# Designing a minibinder against bacterial ATP synthase subunit delta

The target is subunit delta of bacterial ATP synthase, which helps connect the enzyme's catalytic head to its peripheral stalk.

Target sequence: MTNPVTRRYASALSELATEASCFDNVVADLRGMAALLNESPALKTTLTNPGFMRDERKAVLGAVVDKGGLHAISRNFLFLLVDNNRMGVFTEILSSLEALYDEQTGRVRAEVTSASPLDDAALEQLKTHLLSVTGKKEVILETQVDPELIGGIVTRVGDLVFDGSIQTQLRLIRQKLLNQETPAEA

The site is mostly helical, with target residues Val5 to Leu16 on one side and Ala72 to Arg86 on the other. The 69-residue binder meets it through its second helix and N-terminal loop.

Starting binder: DMKYPSLEEAIEKKKYYERKLAEAIASGASKKEIDKYRAKAASYDSWVRLLKKDQEIKKEESEEEEENN

In silico complex, binder last:
């Protein structure tokens, strides 16, 4: 347990959002807030620095959330964090919440880096293989291009990293994931 | 509104909007008015639940600090 406070806030929020059947909306709302903070260092500083008056920080947050049309749970949670001087750990809370959301929705994320843009066939082949090996319901591929890569592809699934050709990776991902559980033969 | 209510205020506001919702339904108010009160009641219910969880998290934090001392 590296940070139990962020995990506890994420767990509490996930329970409320699930009970209200709005987990999708809450995650989308908080992702939008995170993006806005990344785009505006002044906003991030204002909301995270306890040197600003609490009422001032809440007024700034209010102006932002009024424009965004956030779900009430999302809005109330953000005000809770500001009032408790905990906006500084917002990104960590969101990461924990996203992990809970992915687990609940049967998703797996894979970060794919290649020297040049992958064609749709390669992406679909990797996605289909990840679905088959993991048994998950959905794969989210996050792609990026790094021209300094000397051939091949780098795929990250959780803490596991694979490199090589698409065909090589499909074999290694299956072998690695199944070796963490008792291997099975079809 | 950007208010951050106390737990006591959130409980009172929840009860108030639940009562307004019940009155609107009984009087045959428009769907728009009923949906407004339902949304407000749900919003303050979320405040009550969030504030209770926050109190629990703060209590657990205090217990962990005592164990480290």
């Amino acid at each position: 347990m590296t940070n139990p406070v962020t995990r506890r806030y994420a767990s509490a929020l996930s329970e409320l959002a699930t009970e209200a059947s709005c987990f999708d909306n809450v995650v989308a709302d908080l992702r939008g807030m995170a993006a806005l903070l990344n785009e505006s260092p002044a906003l991030k500083t204002t909301l995270t620095n306890p040197g600003f008056m609490r009422d001032e920080r809440k007024a700034v947050l209010g102006a932002v959330v009024d424009k965004g049309g956030l779900h009430a749970i999302s809005r109330n949670f953000l005000f809770l964090l500001v009032d408790n001087n905990r906006m500084g750990v917002f990104t960590e809370i969101l990461s924990s919440l996203e992990a809970l959301y992915d687990e609940q929705t049967g998703r797996v994320r894979a970060e794919v880096t290649s020297a040049s843009p992958l064609d749709d066939a390669a992406l679909e082949q990797l996605k289909t293989h990840l679905l088959s090996v993991t048994g998950k319901k959905e794969v989210i591929l996050e792609t990026q291009v790094d021209p300094e890569l000397i051939g091949g592809i780098v795929t990250r699934v959780g803490d596991l990293v694979f490199d090589g050709s698409i065909q090589t990776q499909l074999r290694l991902i299956r072998q690695k994931l199944l070796n963490q559980e008792t291997p099975a033969e079809a | 509104d950007m208010k951050y209510p106390s737990l006591e205020e959130a409980i009172e506001k929840k009860k108030y909007y639940e009562r307004k919702l019940a009155e609107a339904i009984a009087s045959g108010a428009s769907k728009k008015e009923i949906d407004k009160y339902r949304a407000k009641a749900a919003s303050y219910d979320s405040w009550v639940r969030l504030l209770k969880k926050d109190q629990e998290i703060k209590k657990e934090e205090s217990e962990e600090e005592e164990e480290n001392n």

All structures and binding outcomes here are computed, and none is measured. Each variant is compared with the baseline, the best design up to that point. Mutations always refer to the binder.

## S43N + D54F

Binder Ser43 hydrogen-bonds to target Arg75 and Asn76. Asp54 hydrogen-bonds to target Tyr9 and Asn84 and rests against Leu80. Predicted binding is essentially unchanged, so the baseline stays.

Asn43 keeps both partners. Phe54 trades hydrogen bonds for packing against target Tyr9, Phe77, Leu80, Leu81 and Asn84, while binder Trp47 loses its Asn76 bond and Phe79 contact. Gains and losses may cancel.

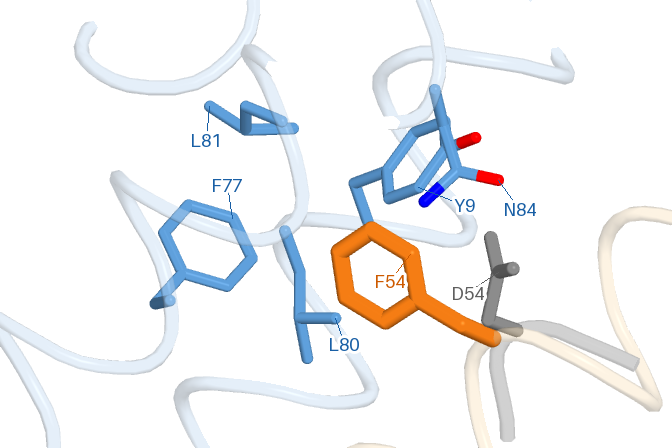
D54F beside target Tyr9, Phe77, Leu80, Leu81 and Asn84, with the old side chain gray, the new one orange and the target's residues blue. Throughout, dashed lines are the polar contacts of just the one model drawn; the discussion ignores those that don't recur across predictions.

## K3D + D54F

Binder Lys3 has no consistent target contact, and Asp54 bonds to target Tyr9 and Asn84. The pair is predicted to weaken binding.

Asp3 only grazes target Lys58. Phe54 packs as before and Trp47 suffers the same losses, but binder Ser43 also loses its backbone bond to Asn76. Weaker anchoring there may contribute.

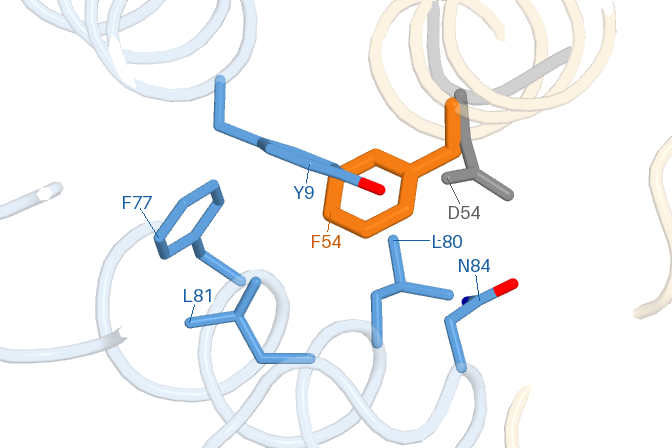
D54F with target Tyr9, Phe77, Leu80, Leu81 and Asn84.

## W47F + E64R

Binder Trp47 hydrogen-bonds to target Asn76 and lies against Phe79 and Leu80, while Glu64 forms a salt bridge with target Arg8. This variant is expected to be a weaker binder.

Phe47, smaller and lacking the indole NH, only packs against Asn76. Arg64 cannot pair with another arginine and makes no lasting contact. Either change could be responsible.

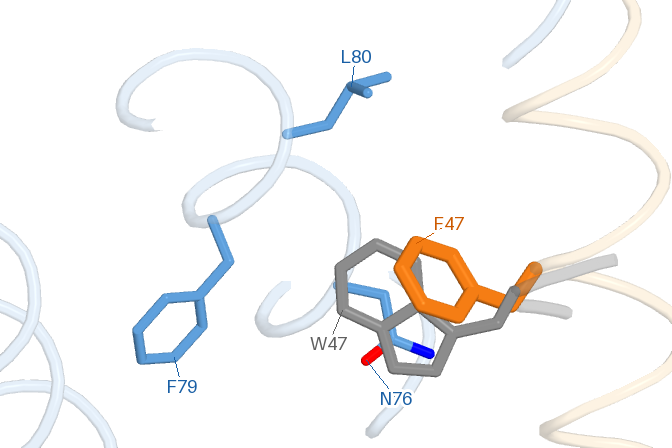
W47F with target Asn76, Phe79 and Leu80.

## K3D + E12A + S43N

Binder Lys3 and Glu12 make no stable target contacts, and Ser43 bonds to target Arg75 and Asn76. Together the mutations are predicted to strengthen binding, and all three enter the baseline.

Asn43 now bonds only to Asn76, Asp3 brushes target Lys58, Arg75 and Phe79, and Ala12 stays off the interface. An acid may suit those basic neighbors better than lysine, but the contacts do not clearly explain the gain.

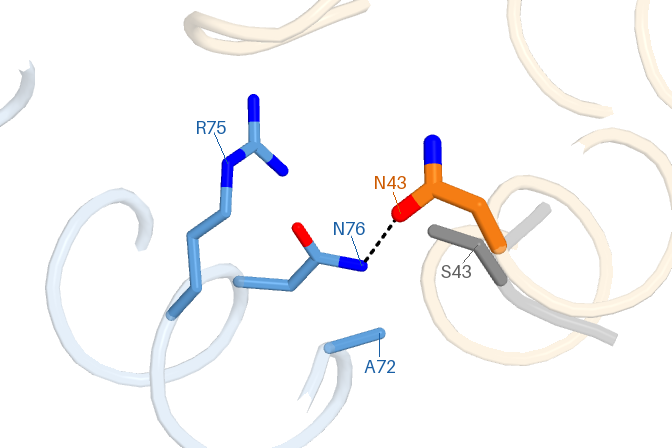
S43N with target Ala72, Arg75 and Asn76.

## D54F + N68D

Binder Asp54 bonds to target Tyr9 and Asn84, whereas Asn68 has no regular partner. The variant is predicted to bind more weakly.

Asp68 finds no partner either. Phe54 packs into the hydrophobic patch, and binder Trp47 again loses its Asn76 bond and Phe79 contact. The added packing may not repay the lost hydrogen bonds here.

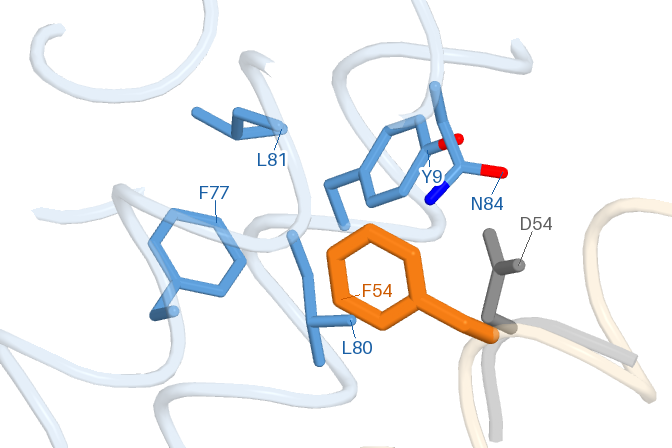
D54F with target Tyr9, Phe77, Leu80, Leu81 and Asn84.

## L50F + K58Q

Binder Leu50 sits against target Leu16, Asn76 and Phe77, and binder Lys58 hydrogen-bonds to target Asn84. Weaker binding is predicted.

Gln58 preserves that bond, and Phe50 additionally reaches target Leu13, Ile73 and Leu80. However, the salt bridges from binder Lys53 to Glu15 and Glu64 to Arg8 disappear. The larger ring may shift the helix at their expense.

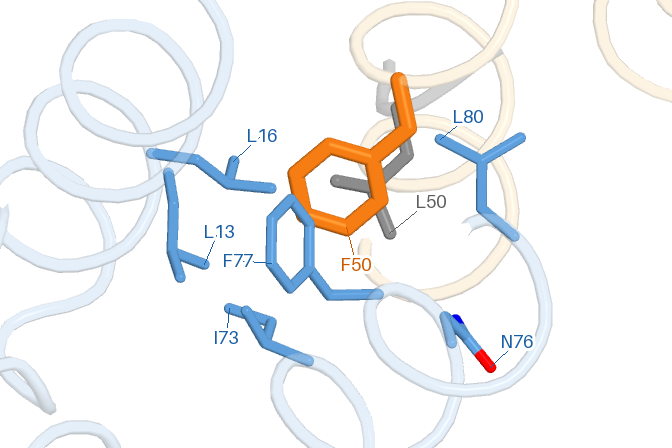
L50F with target Leu13, Leu16, Ile73, Asn76, Phe77 and Leu80.

## D1N + R49M + E61K

Binder Asp1 skims target Arg75. Arg49 packs on target Leu16 and pairs with Glu19, while Glu61 packs on Val5 and pairs with Arg86. These mutations are predicted to weaken binding sharply.

Asn1 loses contact, Met49 retains only Leu16, and Lys61 puts a positive charge near Arg86. Two lost salt bridges and a new repulsion plausibly explain the drop.

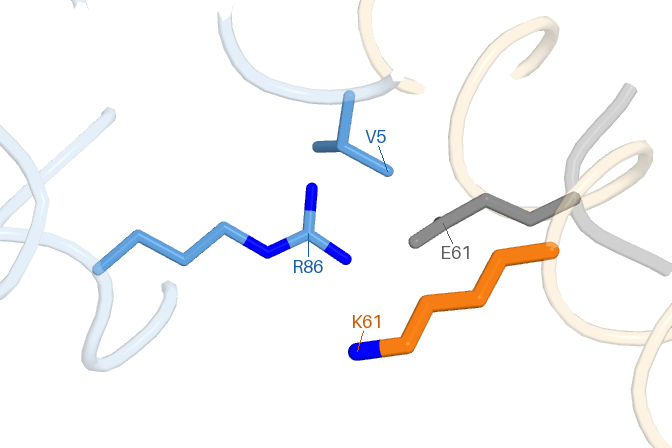
E61K with target Val5 and Arg86.

## D54E + E60N

Binder Asp54 bonds to target Tyr9 and Asn84, and Glu60 both packs and forms a salt bridge with target Arg8. The result is expected to be a much weaker binder.

Glu54 keeps Asn84 and Leu80 but misses Tyr9, perhaps because it is too long. Neutral Asn60 still touches Arg8 without the salt bridge. Both conservative-looking mutations remove a polar interaction.

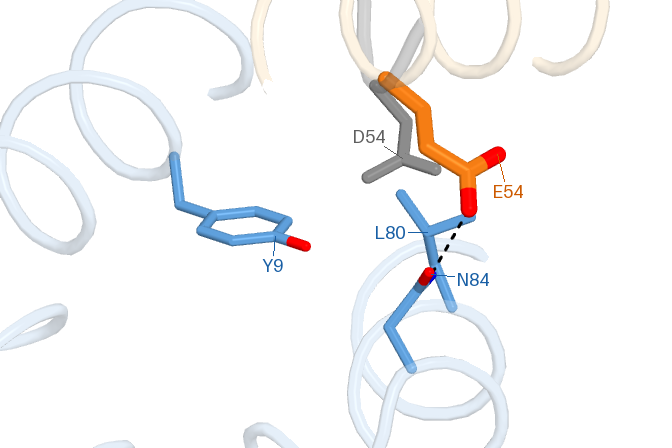
D54E with target Tyr9, Leu80 and Asn84.

## L50I + K58R

Binder Leu50 contacts target Leu16, Asn76 and Phe77, and binder Lys58 bonds to Asn84. This combination is predicted to bind more weakly.

Arg58 maintains the bond. Ile50 gains target Ile73 and Leu80 but lets go of Leu16, suggesting that side-chain shape matters here as well as hydrophobicity.

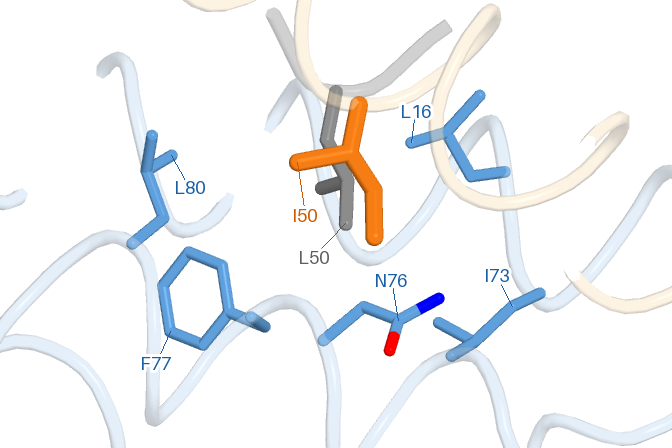
L50I with target Leu16, Ile73, Asn76, Phe77 and Leu80.

## S46P + L50Y

Binder Ser46 hydrogen-bonds to target Asn76, one turn from Leu50 and its contacts with Leu16, Asn76 and Phe77. Predicted binding weakens greatly.

The complex cannot be modelled reliably, so new contacts are unknown. Proline may disrupt the helix, and tyrosine may crowd a largely hydrophobic surface.

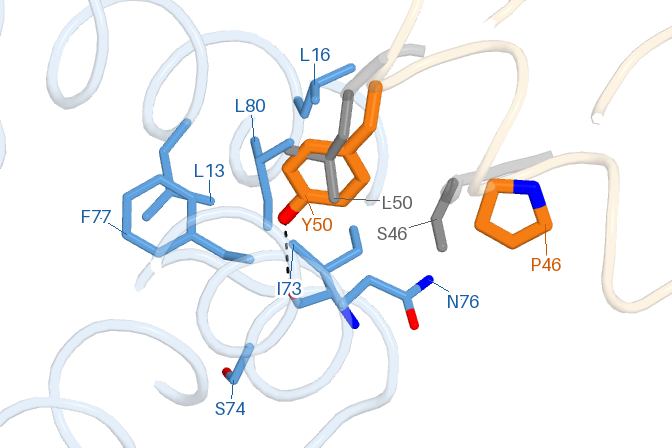
L50Y and S46P with target Leu13, Leu16, Ile73, Ser74, Asn76, Phe77 and Leu80.

## Y4F + E61K

Binder Tyr4 lies against target Leu80 and Asp83, and Glu61 engages Val5 and Arg86. The mutations are predicted to weaken binding.

Phe4 keeps its neighbors and adds target Phe79. Lys61 again faces Arg86 with a like charge, making it the likelier cause.

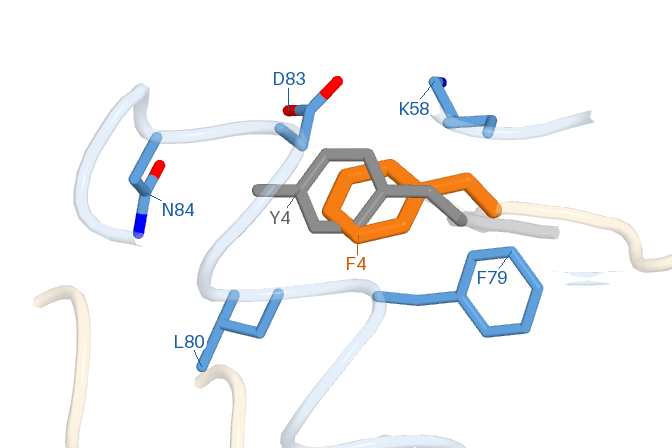
Y4F with target Lys58, Phe79, Leu80, Asp83 and Asn84.

## R49F + D54F

Binder Arg49 touches target Leu16 and pairs with Glu19, while Asp54 bonds to Tyr9 and Asn84. This variant is predicted to bind more tightly and becomes the baseline.

Phe49 covers target Ala12, Glu15 and Leu16, and Phe54 occupies its usual patch, although binder Lys53 loses its Glu15 salt bridge. Since earlier D54F variants bring no predicted gain, Phe49 is the likelier contributor.

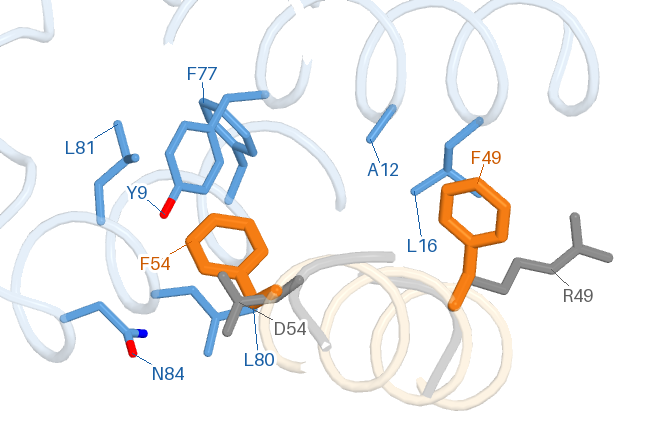
D54F and R49F with target Tyr9, Ala12, Leu16, Phe77, Leu80, Leu81 and Asn84.

## F49W + E60K

Binder Phe49 covers target Ala12, Glu15 and Leu16, and Glu60 pairs with Arg8. A weaker binder is expected.

Trp49, despite its size, misses Ala12. Lys60 still packs on Arg8 but replaces attraction with repulsion. Both probably contribute.

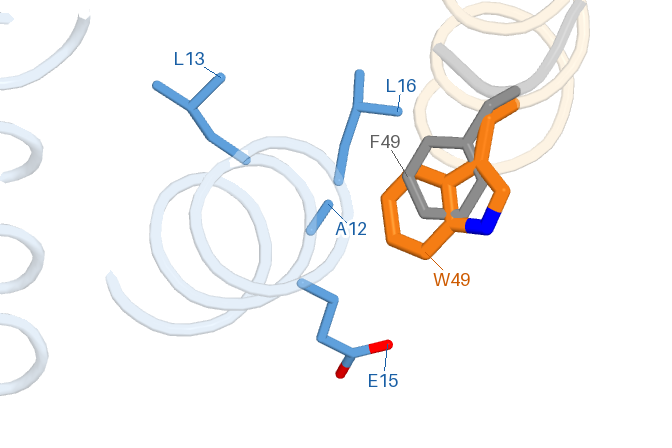
F49W with target Ala12, Leu13, Glu15 and Leu16.

## Y4V + F54D

Binder Tyr4 now contacts target Lys58, Leu80 and Asp83, hydrogen-bonding to the last. Phe54 packs on target Tyr9, Phe77, Leu80, Leu81 and Asn84. The pair is predicted to strengthen binding, and both mutations carry forward.

Val4 packs on target Phe79, Leu80 and Asp83, and Asp54 recovers its bonds to Tyr9 and Asn84. Binder Lys53 regains Glu15 and Met2 reaches Gly62, though Trp47 leaves Leu80. Smaller side chains may let the binder seat better. Evidently the earlier advance can be surpassed without Phe54.

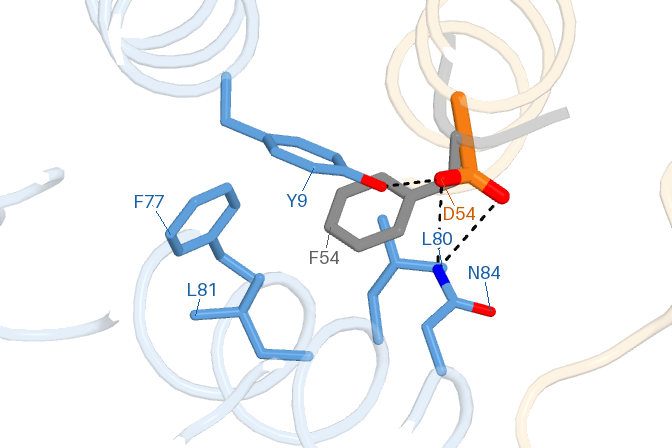
F54D with target Tyr9, Phe77, Leu80, Leu81 and Asn84.

## F49M + I57A + E61D

Binder Phe49 covers target Ala12, Glu15 and Leu16, Ile57 packs on Arg8 and Tyr9, and Glu61 engages Val5 and Arg86. This variant is predicted to bind far more weakly.

Met49 holds only Leu16, Ala57 scarcely reaches Arg8 and Arg86, and Asp61 keeps the salt bridge but loses Val5. Packing lost along the helix is the probable cause.

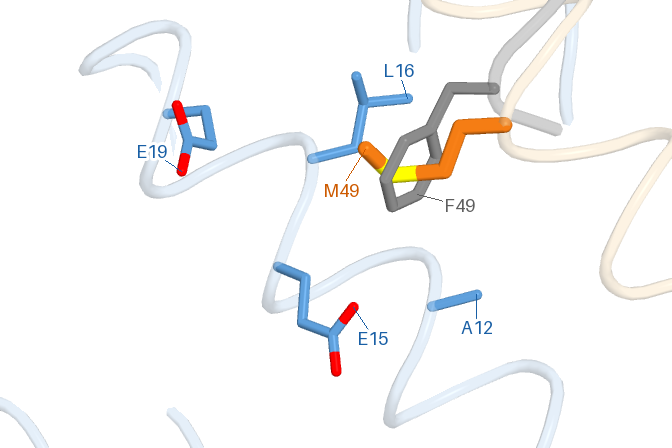
F49M with target Ala12, Glu15, Leu16 and Glu19.

## N43L + K53N

Binder Asn43 bonds to target Asn76, while Lys53 touches Ala12 and pairs with Glu15. Much weaker binding is predicted.

Leu43 only grazes Ala72 and Asn76, and Asn53 keeps Ala12 without the salt bridge. Binder Ser46 and Trp47 also lose their Asn76 bonds, suggesting that this network's members depend on one another.

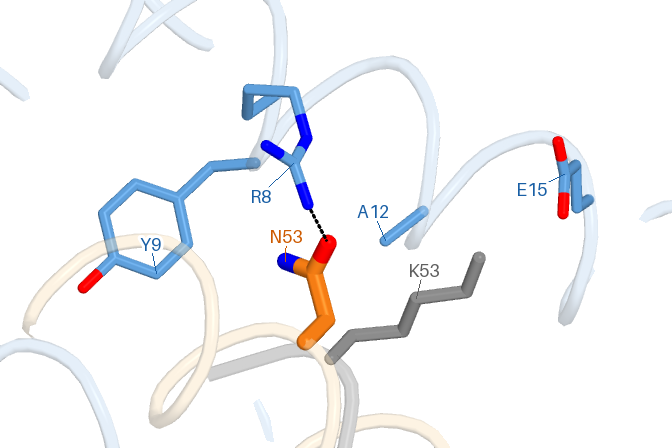
K53N with target Arg8, Tyr9, Ala12 and Glu15.

## M2Y + F49V + E61H

Binder Met2 rests on target Gly62 and Phe79, Phe49 covers Ala12, Glu15 and Leu16, and Glu61 engages Val5 and Arg86. The variant is expected to be a weaker binder.

Tyr2 adds target Val65, Arg75 and a hydrogen bond to Asp66. But Val49 retains only Leu16, and His61 only Val5. The loop's gains apparently fail to offset the helix's losses.

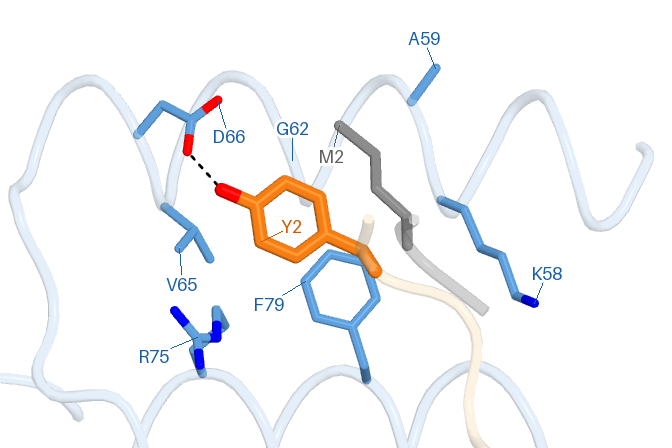
M2Y with target Lys58, Ala59, Gly62, Val65, Asp66, Arg75 and Phe79.

## The resulting design

The best design comes from the Y4V + F54D variant and differs from the start by K3D + Y4V + E12A + S43N + R49F. It is predicted to bind much more tightly than the starting binder, with a confidently modelled interface.

Final binder: DMDVPSLEEAIAKKKYYERKLAEAIASGASKKEIDKYRAKAANYDSWVFLLKKDQEIKKEESEEEEENN

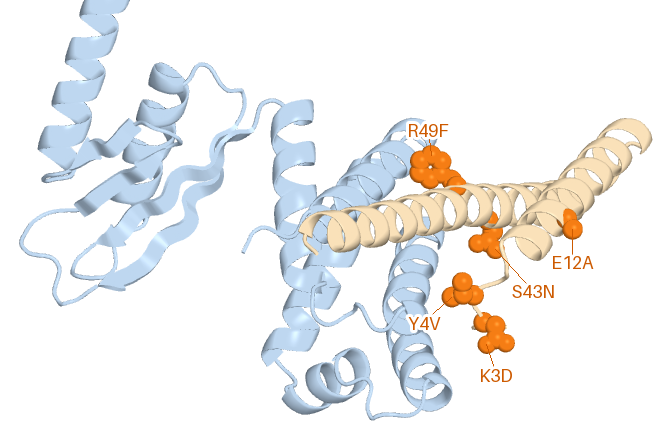
The final complex, with the target pale blue, the binder pale orange and the side chains that differ from the start as orange spheres.

## What the predictions favor

Every variant combines mutations, so individual preferences are inferences. The predictions favor hydrogen-bonding side chains around target Asn76, supplied by binder Asn43, Ser46 and Trp47. Beside them they favor hydrophobic residues of particular shape: Phe49 across target Ala12, Glu15 and Leu16, Leu50 against Leu16 and Phe77, and Ile57 against Arg8 and Tyr9. In the loop, binder Met2 and the compact Val4 cover target Phe79.

Binder Asp54 bridges target Tyr9 and Asn84, with binder Lys58 also bonding to Asn84. Phenylalanine at 54 is tolerated in some combinations but shows no consistent benefit. The favored charges complement the target: binder Glu60 and Glu64 face Arg8, Glu61 faces Arg86, and Lys53 faces Glu15.

The predictions argue against positive charge at binder positions 60, 61 and 64, proline at 46, bulky rings at 50, and shrinking the side chains at 49 and 57. Extra contacts are a poor guide when they cost established hydrogen bonds or salt bridges.